The target is Exosporium protein C from Bacillus.

Target sequence: MTNITHIIDYQGIQPINKTDATTFTIPNSPNKAILVNIELKIPLKYSHNNRIELITTIGFKSVTNRSQLFVRIFRNDIDIFNTQVSIGSTDYKQYSVETFQTIDKNVSSGIHEYTLTVENLTSDASADVIGPLSFSGLAIGQVYNSY

Starting minibinder sequence: VTVVIPPDTQEELQAKFQEVLAEARALRRETGATASTVRGPNPDADDDGRRRVAIVVVLRPPRRRR

Structure prediction before any mutation:
Amino acid sequence: MTNITHIIDYQGIQPINKTDATTFTIPNSPNKAILVNIELKIPLKYSHNNRIELITTIGFKSVTNRSQLFVRIFRNDIDIFNTQVSIGSTDYKQYSVETFQTIDKNVSSGIHEYTLTVENLTSDASADVIGPLSFSGLAIGQVYNSY
Amino acid sequence: VTVVIPPDTQEELQAKFQEVLAEARALRRETGATASTVRGPNPDADDDGRRRVAIVVVLRPPRRRR
Repeated sequence: MTNITHIIDYQGIQPINKTDATTFTIPNSPNKAILVNIELKIPLKYSHNNRIELITTIGFKSVTNRSQLFVRIFRNDIDIFNTQVSIGSTDYKQYSVETFQTIDKNVSSGIHEYTLTVENLTSDASADVIGPLSFSGLAIGQVYNSY
Repeated sequence: VTVVIPPDTQEELQAKFQEVLAEARALRRETGATASTVRGPNPDADDDGRRRVAIVVVLRPPRRRR
């Protein structure tokens, strides 16, 4: 038996390719900013038999005080990945570039939206997205060949 | 590729993002085209101010018939 890895679908986008090219404020909780939404299609053949590799890179800048940032990835409306980032220093302004990866699995057939969001958990602090910014999803399935 | 006119405030930007997503979903239902919707650089940005960010939509038509 031979196990062949098949690319089911791919979507990736990088709207900001460098630091300081574009900036916007990260809202304080409970508000969040949607940064990217991508759509991936899972054919019926791979329903519940797939992996989706999701990778994002986000550049941040601390503006006021120390911020605790909350980054999430949703499949449709389900939080499938979240993490926190601390930024800020005694040196006045802080820069951080973070790359996150997660693997979603066994997704039903159909078109799924993967949404990258960010929010600032620290009510008396402010931080910006300053770039770079990218988000990609690679859906993978396997097919078994019999000789 | 589709570029949406940038809003003037952060609150307007978030509301516009949701509006654009709803339209992309409707288009997908009608045509099968999928979209990537992002916050990105405004290609028509003036030199200063809050209009440096736009909502950018990149459409992918369906490759297969149907």

Every structure described here, and every gain, loss or lack of change in binding, was computed rather than measured.

## Trial 1: Ala35Arg

Following Ala35Arg, predicted binding to the target was sharply reduced. Binder Ala35, on a strand, had hydrogen-bonded through its backbone to target Glu39. Arginine might seem a good partner for that acid, but the variant could not be placed reliably, perhaps because a long side chain did not fit.

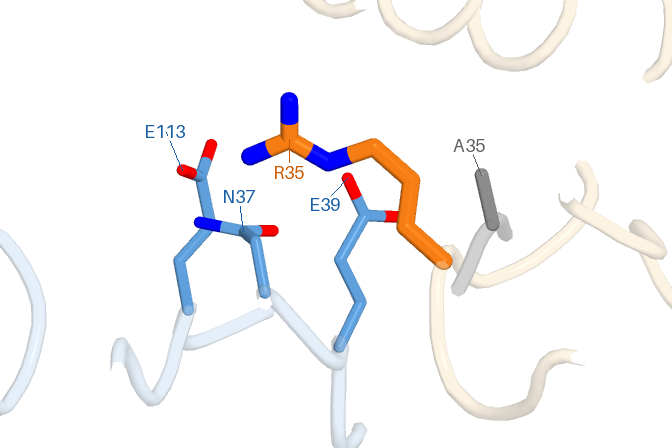
Ala35Arg overlaid on the earlier pose, with the old side chain gray, the new one orange, and target Asn37, Glu39 and Glu113 blue. The close-ups each come from a single predicted structure, whose polar contacts are dashed; some don't hold up in repeat predictions, and the text doesn't count them.

## Trial 2: Gln14Val

With Gln14Val, the modelled complex seemed far more loosely bound. Gln14, on the binder's helix, had hydrogen-bonded to the backbone of target Lys32 and Ile34. Valine's short, nonpolar side chain cannot do so, which may explain why no convincing binding mode emerged.

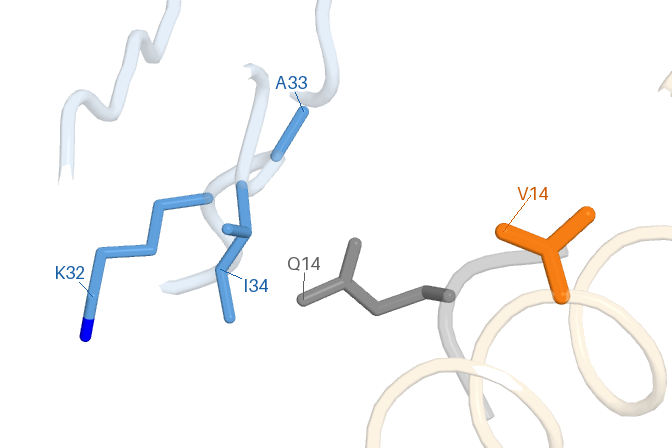
Gln14Val overlaid on the earlier pose, beside target Lys32, Ala33 and Ile34.

## Trial 3: Leu21Phe

For the binder carrying Leu21Phe, predicted association was strongly disfavored relative to the current lead, still the starting design. Leu21 on the binder's helix had rested against target Asn37. With phenylalanine the binder's placement became uncertain, suggesting that the ring suited this spot poorly.

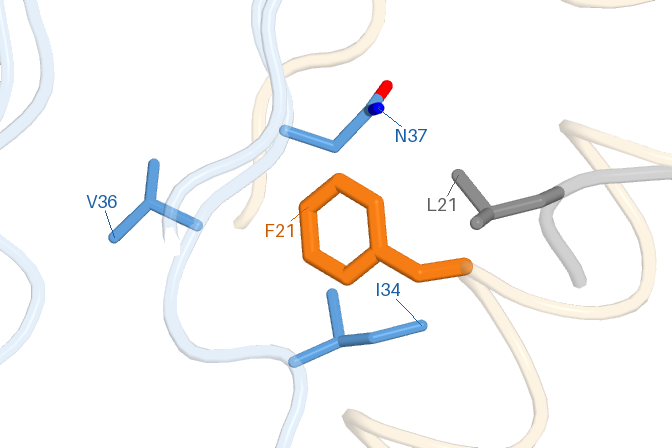
Leu21Phe near target Ile34, Val36 and Asn37.

## Trial 4: Arg25Ile/Ala33Leu

The model suggested that Arg25Ile/Ala33Leu left affinity much lower than before. The binder's helix residue Arg25 had formed a salt bridge with target Glu113, while its loop residue Ala33 only grazed target Glu39. Losing the charge was a plausible cause, but the edits were not separated and gave no dependable structure.

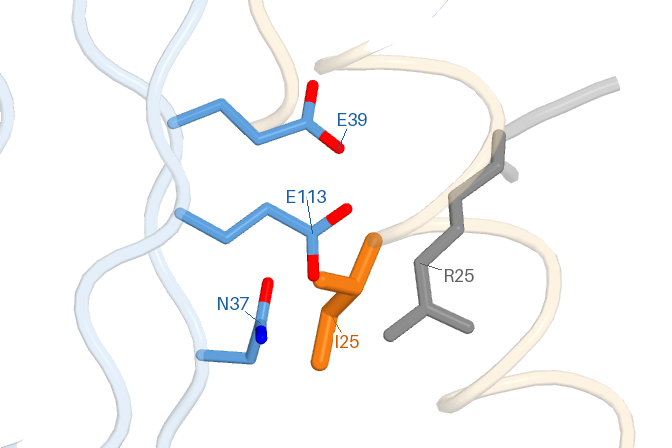
Arg25Ile overlaid on the earlier pose, with target Asn37, Glu39 and Glu113.

## Trial 5: Arg25Trp

Arg25Trp, when placed in the current lead, shifted predicted binding very unfavorably. The complex was too uncertain to inspect, but tryptophan cannot form arginine's salt bridge to target Glu113. Bulk was apparently no substitute for positive charge.

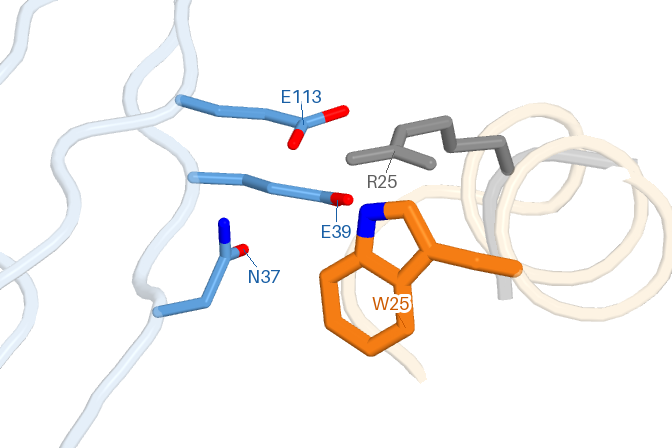
Arg25Trp overlaid on the earlier pose, with target Asn37, Glu39 and Glu113.

## Trial 6: Ala35Tyr

Following Ala35Tyr, computed binding was reduced. The backbone hydrogen bond to target Glu39 survived, and binder Ser36 gained a hydrogen bond to target Gln11, so the contacts did not explain the loss. Together with the arginine result, it suggested a preference for a small residue here.

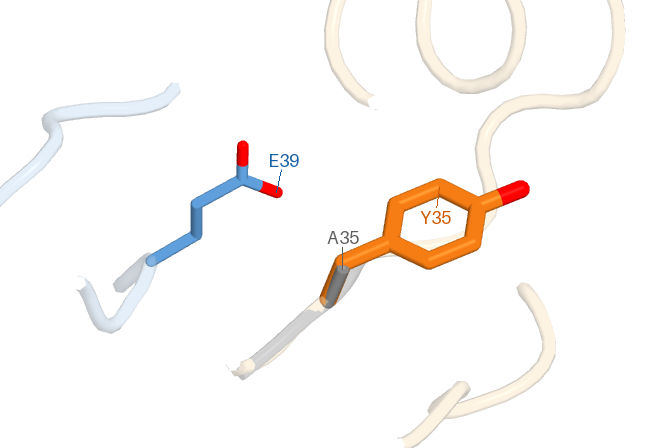
Ala35Tyr beside target Glu39.

## Trial 7: Leu21Ile/Ala33Ser

With Leu21Ile/Ala33Ser, the predicted complex seemed much more loosely bound. Isoleucine moved the branch point of the side chain that had met target Asn37, and serine added a hydroxyl at the interface's edge. No trustworthy arrangement emerged, and neither edit could be blamed alone.

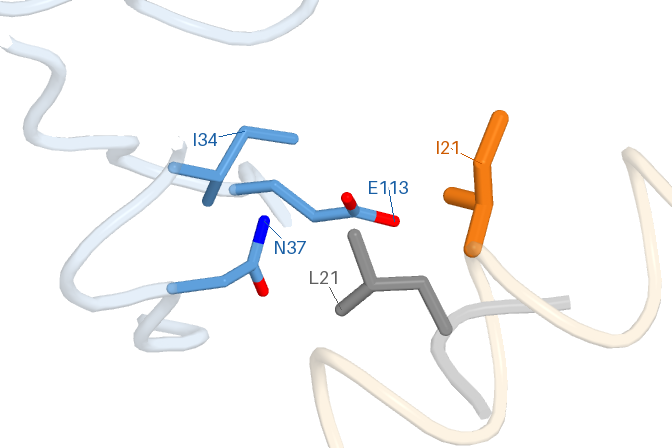
Leu21Ile overlaid on the earlier pose, near target Ile34, Asn37 and Glu113.

## Trial 8: Thr37Tyr

For the binder carrying Thr37Tyr, modelled association was heavily disfavored relative to the current lead. Binder Thr37 had paired backbone to backbone with target Asn37. The variant had no well-defined position on the target, possibly because the large ring disturbed that strand pairing.

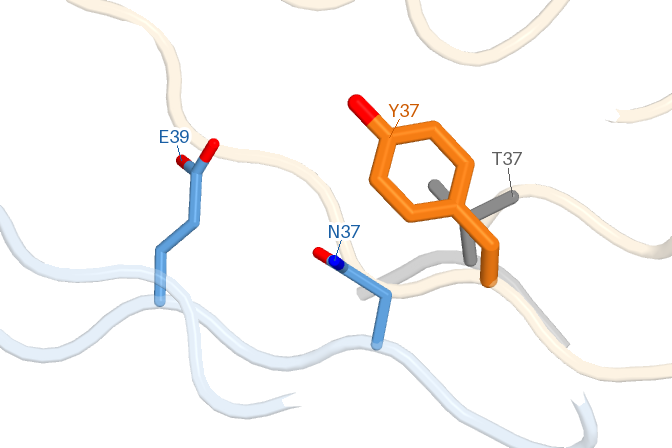
Thr37Tyr beside target Asn37 and Glu39.

## Trial 9: Arg39Ile

The model suggested that Arg39Ile left affinity higher than before, and the variant became the current lead. Like arginine, isoleucine on this binder strand packed against target Phe24 and Leu35 and paired with the Leu35 backbone. It gave up contact with target Ala33 and a hydrogen bond to the target's Ile34 backbone. Binder Gln14 took up packing against target Ala33 but lost its bond to target Lys32. A nonpolar, strand-favoring side chain probably suited this hydrophobic patch better than a charged one.

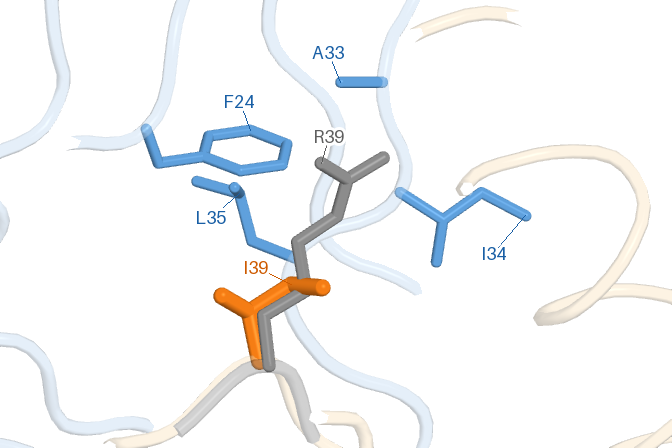
Arg39Ile among target Phe24, Ala33, Ile34 and Leu35.

## Trial 10: Gln10Asp/Arg28His

Gln10Asp/Arg28His, when placed in the current lead, caused a large unfavorable shift in predicted binding. Gln10, in a binder loop, had touched target Phe24 and Pro27 and hydrogen-bonded to the backbone of target Thr25, whereas aspartate made no lasting contact. On the binder's helix, His28 still met target Ile111 but lost arginine's salt bridges to target Glu39 and Glu113. Either loss could have mattered.

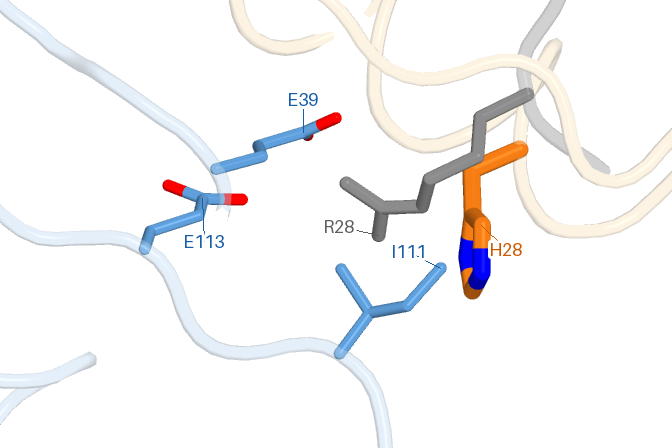
Arg28His with target Glu39, Ile111 and Glu113.

## Trial 11: Val38Ala

Following Val38Ala, predicted binding was enhanced, and the edit joined Arg39Ile in the current lead. Alanine reached the same target residues as valine: Ile13, Pro15 and Val36. Binder Ser36 also regained the packing against target Ile13 seen in the starting design. The smaller side chain may have let the strand settle more comfortably.

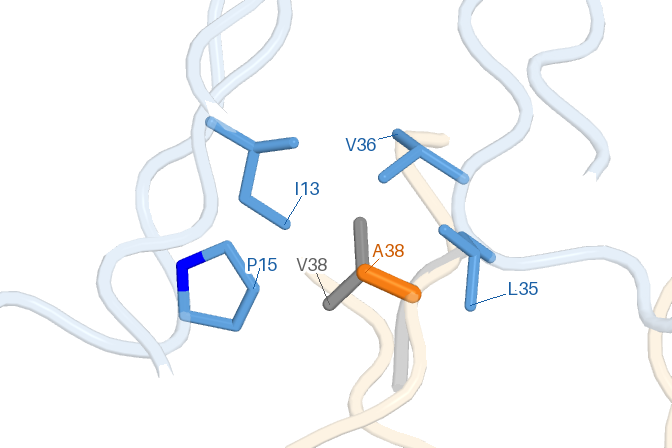
Val38Ala with target Ile13, Pro15, Leu35 and Val36.

## Trial 12: Gln14Asp/Arg28Tyr

With Gln14Asp/Arg28Tyr, the computed complex seemed far more loosely bound, and its geometry was unreliable. Aspartate lacks the amide with which binder Gln14 had bonded to the backbone of target Ile34, and tyrosine lacks the charge that had engaged target Glu39 and Glu113. Their separate costs remained unknown.

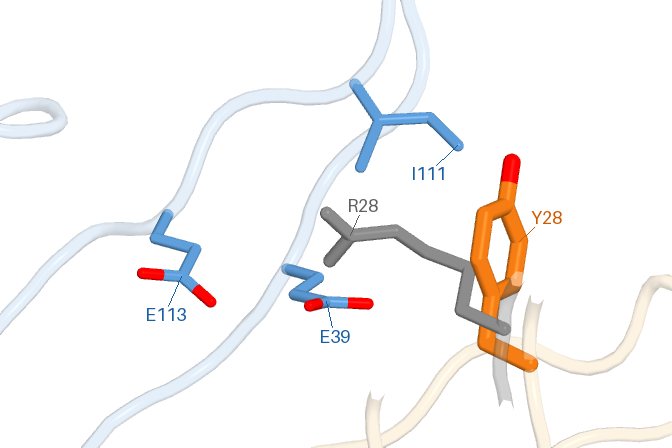
Arg28Tyr with target Glu39, Ile111 and Glu113.

## Trial 13: Leu21Ile/Arg28His

For the binder carrying Leu21Ile/Arg28His, predicted association was disfavored relative to the current lead. Binder Ile21 still lay against target Asn37, while binder His28 again kept target Ile111 and lost the salt bridges. New packing of binder Phe17 on target Val36, and of binder Ile39 on target Leu133, evidently did not compensate for the paired edits.

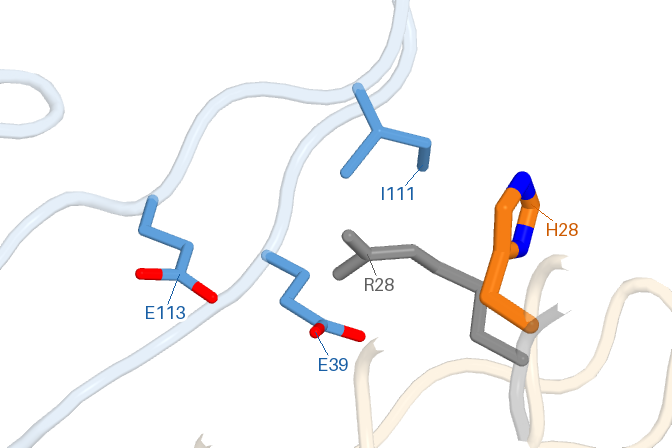
Arg28His near target Glu39, Ile111 and Glu113.

## Trial 14: Gln18Ile/Arg51Pro

The model suggested that Gln18Ile/Arg51Pro raised affinity, and both edits entered the current lead. Position 18 on the binder's helix only brushed target Ile34 before and after, and loop position 51 had no persistent target contact in either form. Binder Phe17 gained packing against target Val36, but that had also happened in the unsuccessful previous trial. The contacts thus gave no clear explanation, and neither edit could take sole credit.

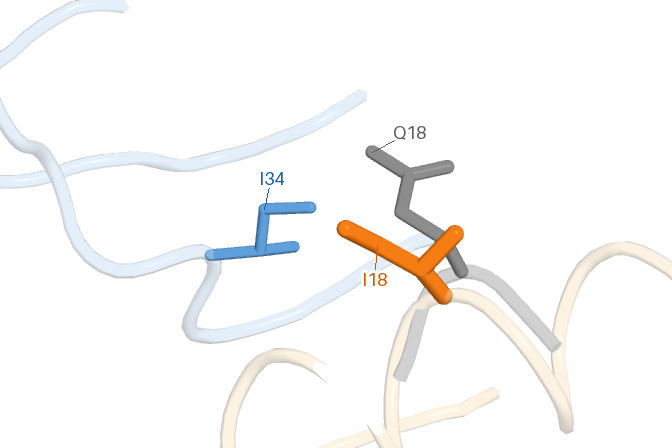
Gln18Ile beside target Ile34.

## Trial 15: Leu21Asp

Leu21Asp, when placed in the current lead, shifted computed binding unfavorably. Aspartate kept the contact with target Asn37 and added a hydrogen bond to it. The cost of partly burying a charge, or aspartate's poor fit in helices, may have outweighed that bond.

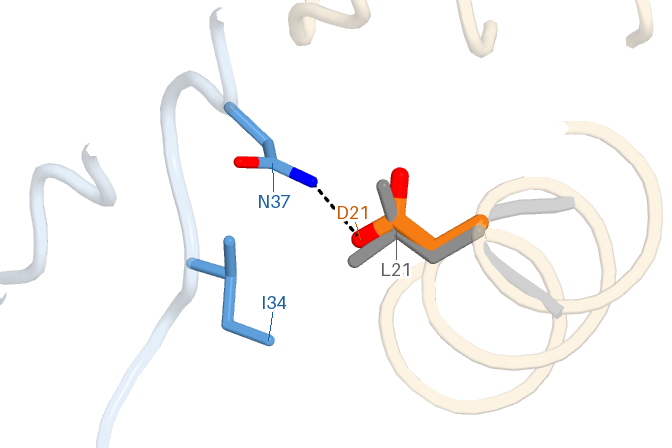
Leu21Asp near target Ile34 and Asn37.

## Trial 16: Thr37Val/Ile39Phe

Following Thr37Val/Ile39Phe, predicted binding was reduced. Backbone pairing with target Asn37 and Leu35 persisted. Binder Phe39 added contact with target Ile34, but binder Val53, on another strand, lost contact with target Phe24. The ring may have displaced a useful neighbor, although removing threonine's hydroxyl could also have contributed.

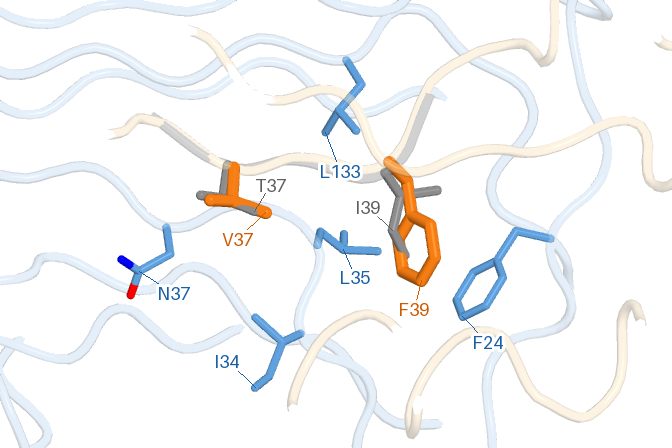
Thr37Val/Ile39Phe with target Phe24, Ile34, Leu35, Asn37 and Leu133.

## Trial 17: Arg28Ser

With Arg28Ser, the modelled complex seemed more loosely bound. Serine hydrogen-bonded to target Glu39, and binder Ala35 gained backbone pairing with the same residue. However, the salt bridges to target Glu39 and Glu113 and the packing against target Ile111 disappeared. Because this edit came alone, it supported a role for arginine's charge and reach.

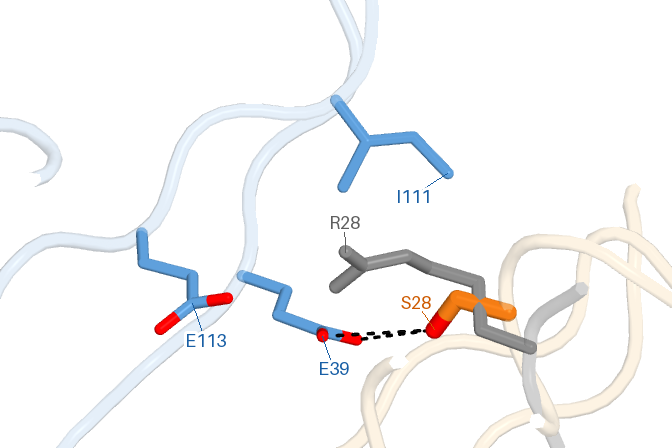
Arg28Ser with target Glu39, Ile111 and Glu113.

## Trial 18: Arg28Asp

For the binder carrying Arg28Asp, computed association was disfavored relative to the current lead. Aspartate found a salt bridge to target Lys41 but sat close to the like charge of target Glu39, to which binder Ala35 lost its backbone hydrogen bond. Binder Ile39, Arg52 and Val56 gained contacts with target Leu133, Thr22 and Pro15, respectively. Repulsion and the loss of arginine's interactions probably counted for more.

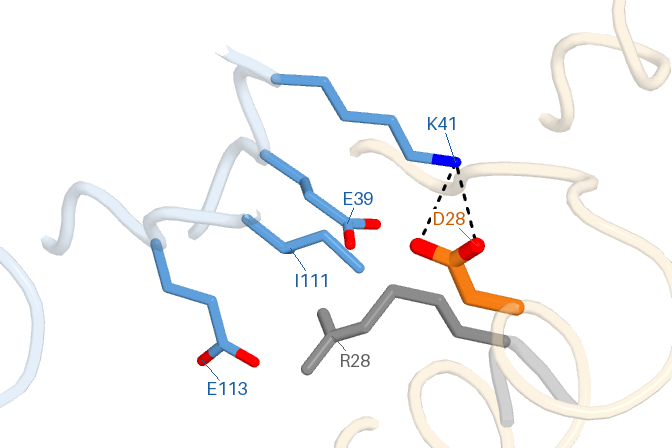
Arg28Asp with target Glu39, Lys41, Ile111 and Glu113.

## Trial 19: Ile18Val

The model suggested that Ile18Val left affinity about where it was, so the current lead kept isoleucine. Both side chains only skimmed target Ile34, which probably explains why trimming a carbon mattered so little.

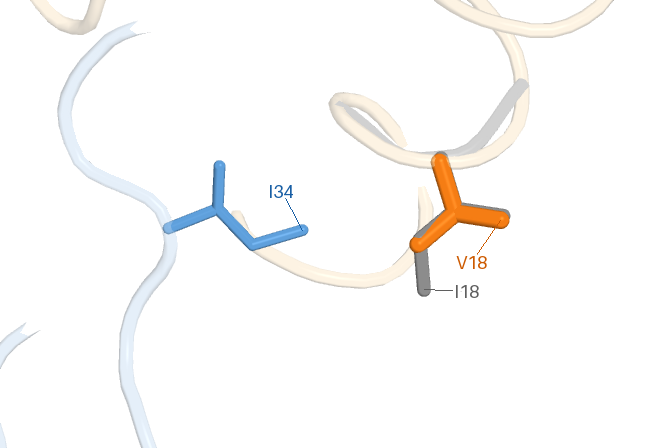
Ile18Val beside target Ile34.

## What the predictions favor

The best design carried Gln18Ile/Val38Ala/Arg39Ile/Arg51Pro. It was predicted to bind far better than the starting design, with a confidently modelled interface.

Final sequence: VTVVIPPDTQEELQAKFIEVLAEARALRRETGATASTAIGPNPDADDDGRPRVAIVVVLRPPRRRR

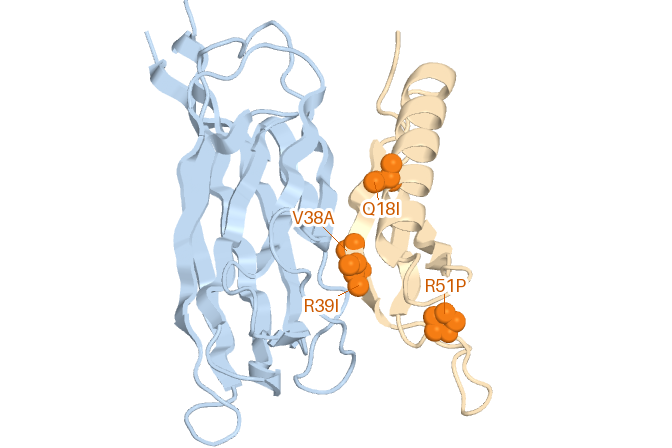
The whole final complex, with the target pale blue, the binder pale orange and the side chains that differ from the start as orange spheres.

The predictions favor a binder strand whose backbone hydrogen-bonds to target Leu35, Asn37 and Glu39. Along that strand, they prefer alanine at position 35, alanine at 38 against target Ile13, Pro15 and Val36, and nonpolar isoleucine at 39 against target Phe24 and Leu35. Threonine is best retained at binder position 37.

On the binder's helix, they favor glutamine at 14 to bond with the target backbone, leucine at 21 against target Asn37, and arginines at 25 and 28 facing the acidic patch of target Glu39 and Glu113. Binder position 18 accepts isoleucine or valine. Binder Phe17, against target Ile34, Leu35 and Val36, and binder Arg60, salt-bridged to target Asp9, also formed part of the interface but were never varied.

The predictions argue against bulky side chains at binder positions 35 and 37, replacing the binder's Gln14 or Leu21, and removing or reversing the positive charge opposite the acidic patch. Extra contacts alone were a poor guide, since several variants gained them while their predicted binding weakened.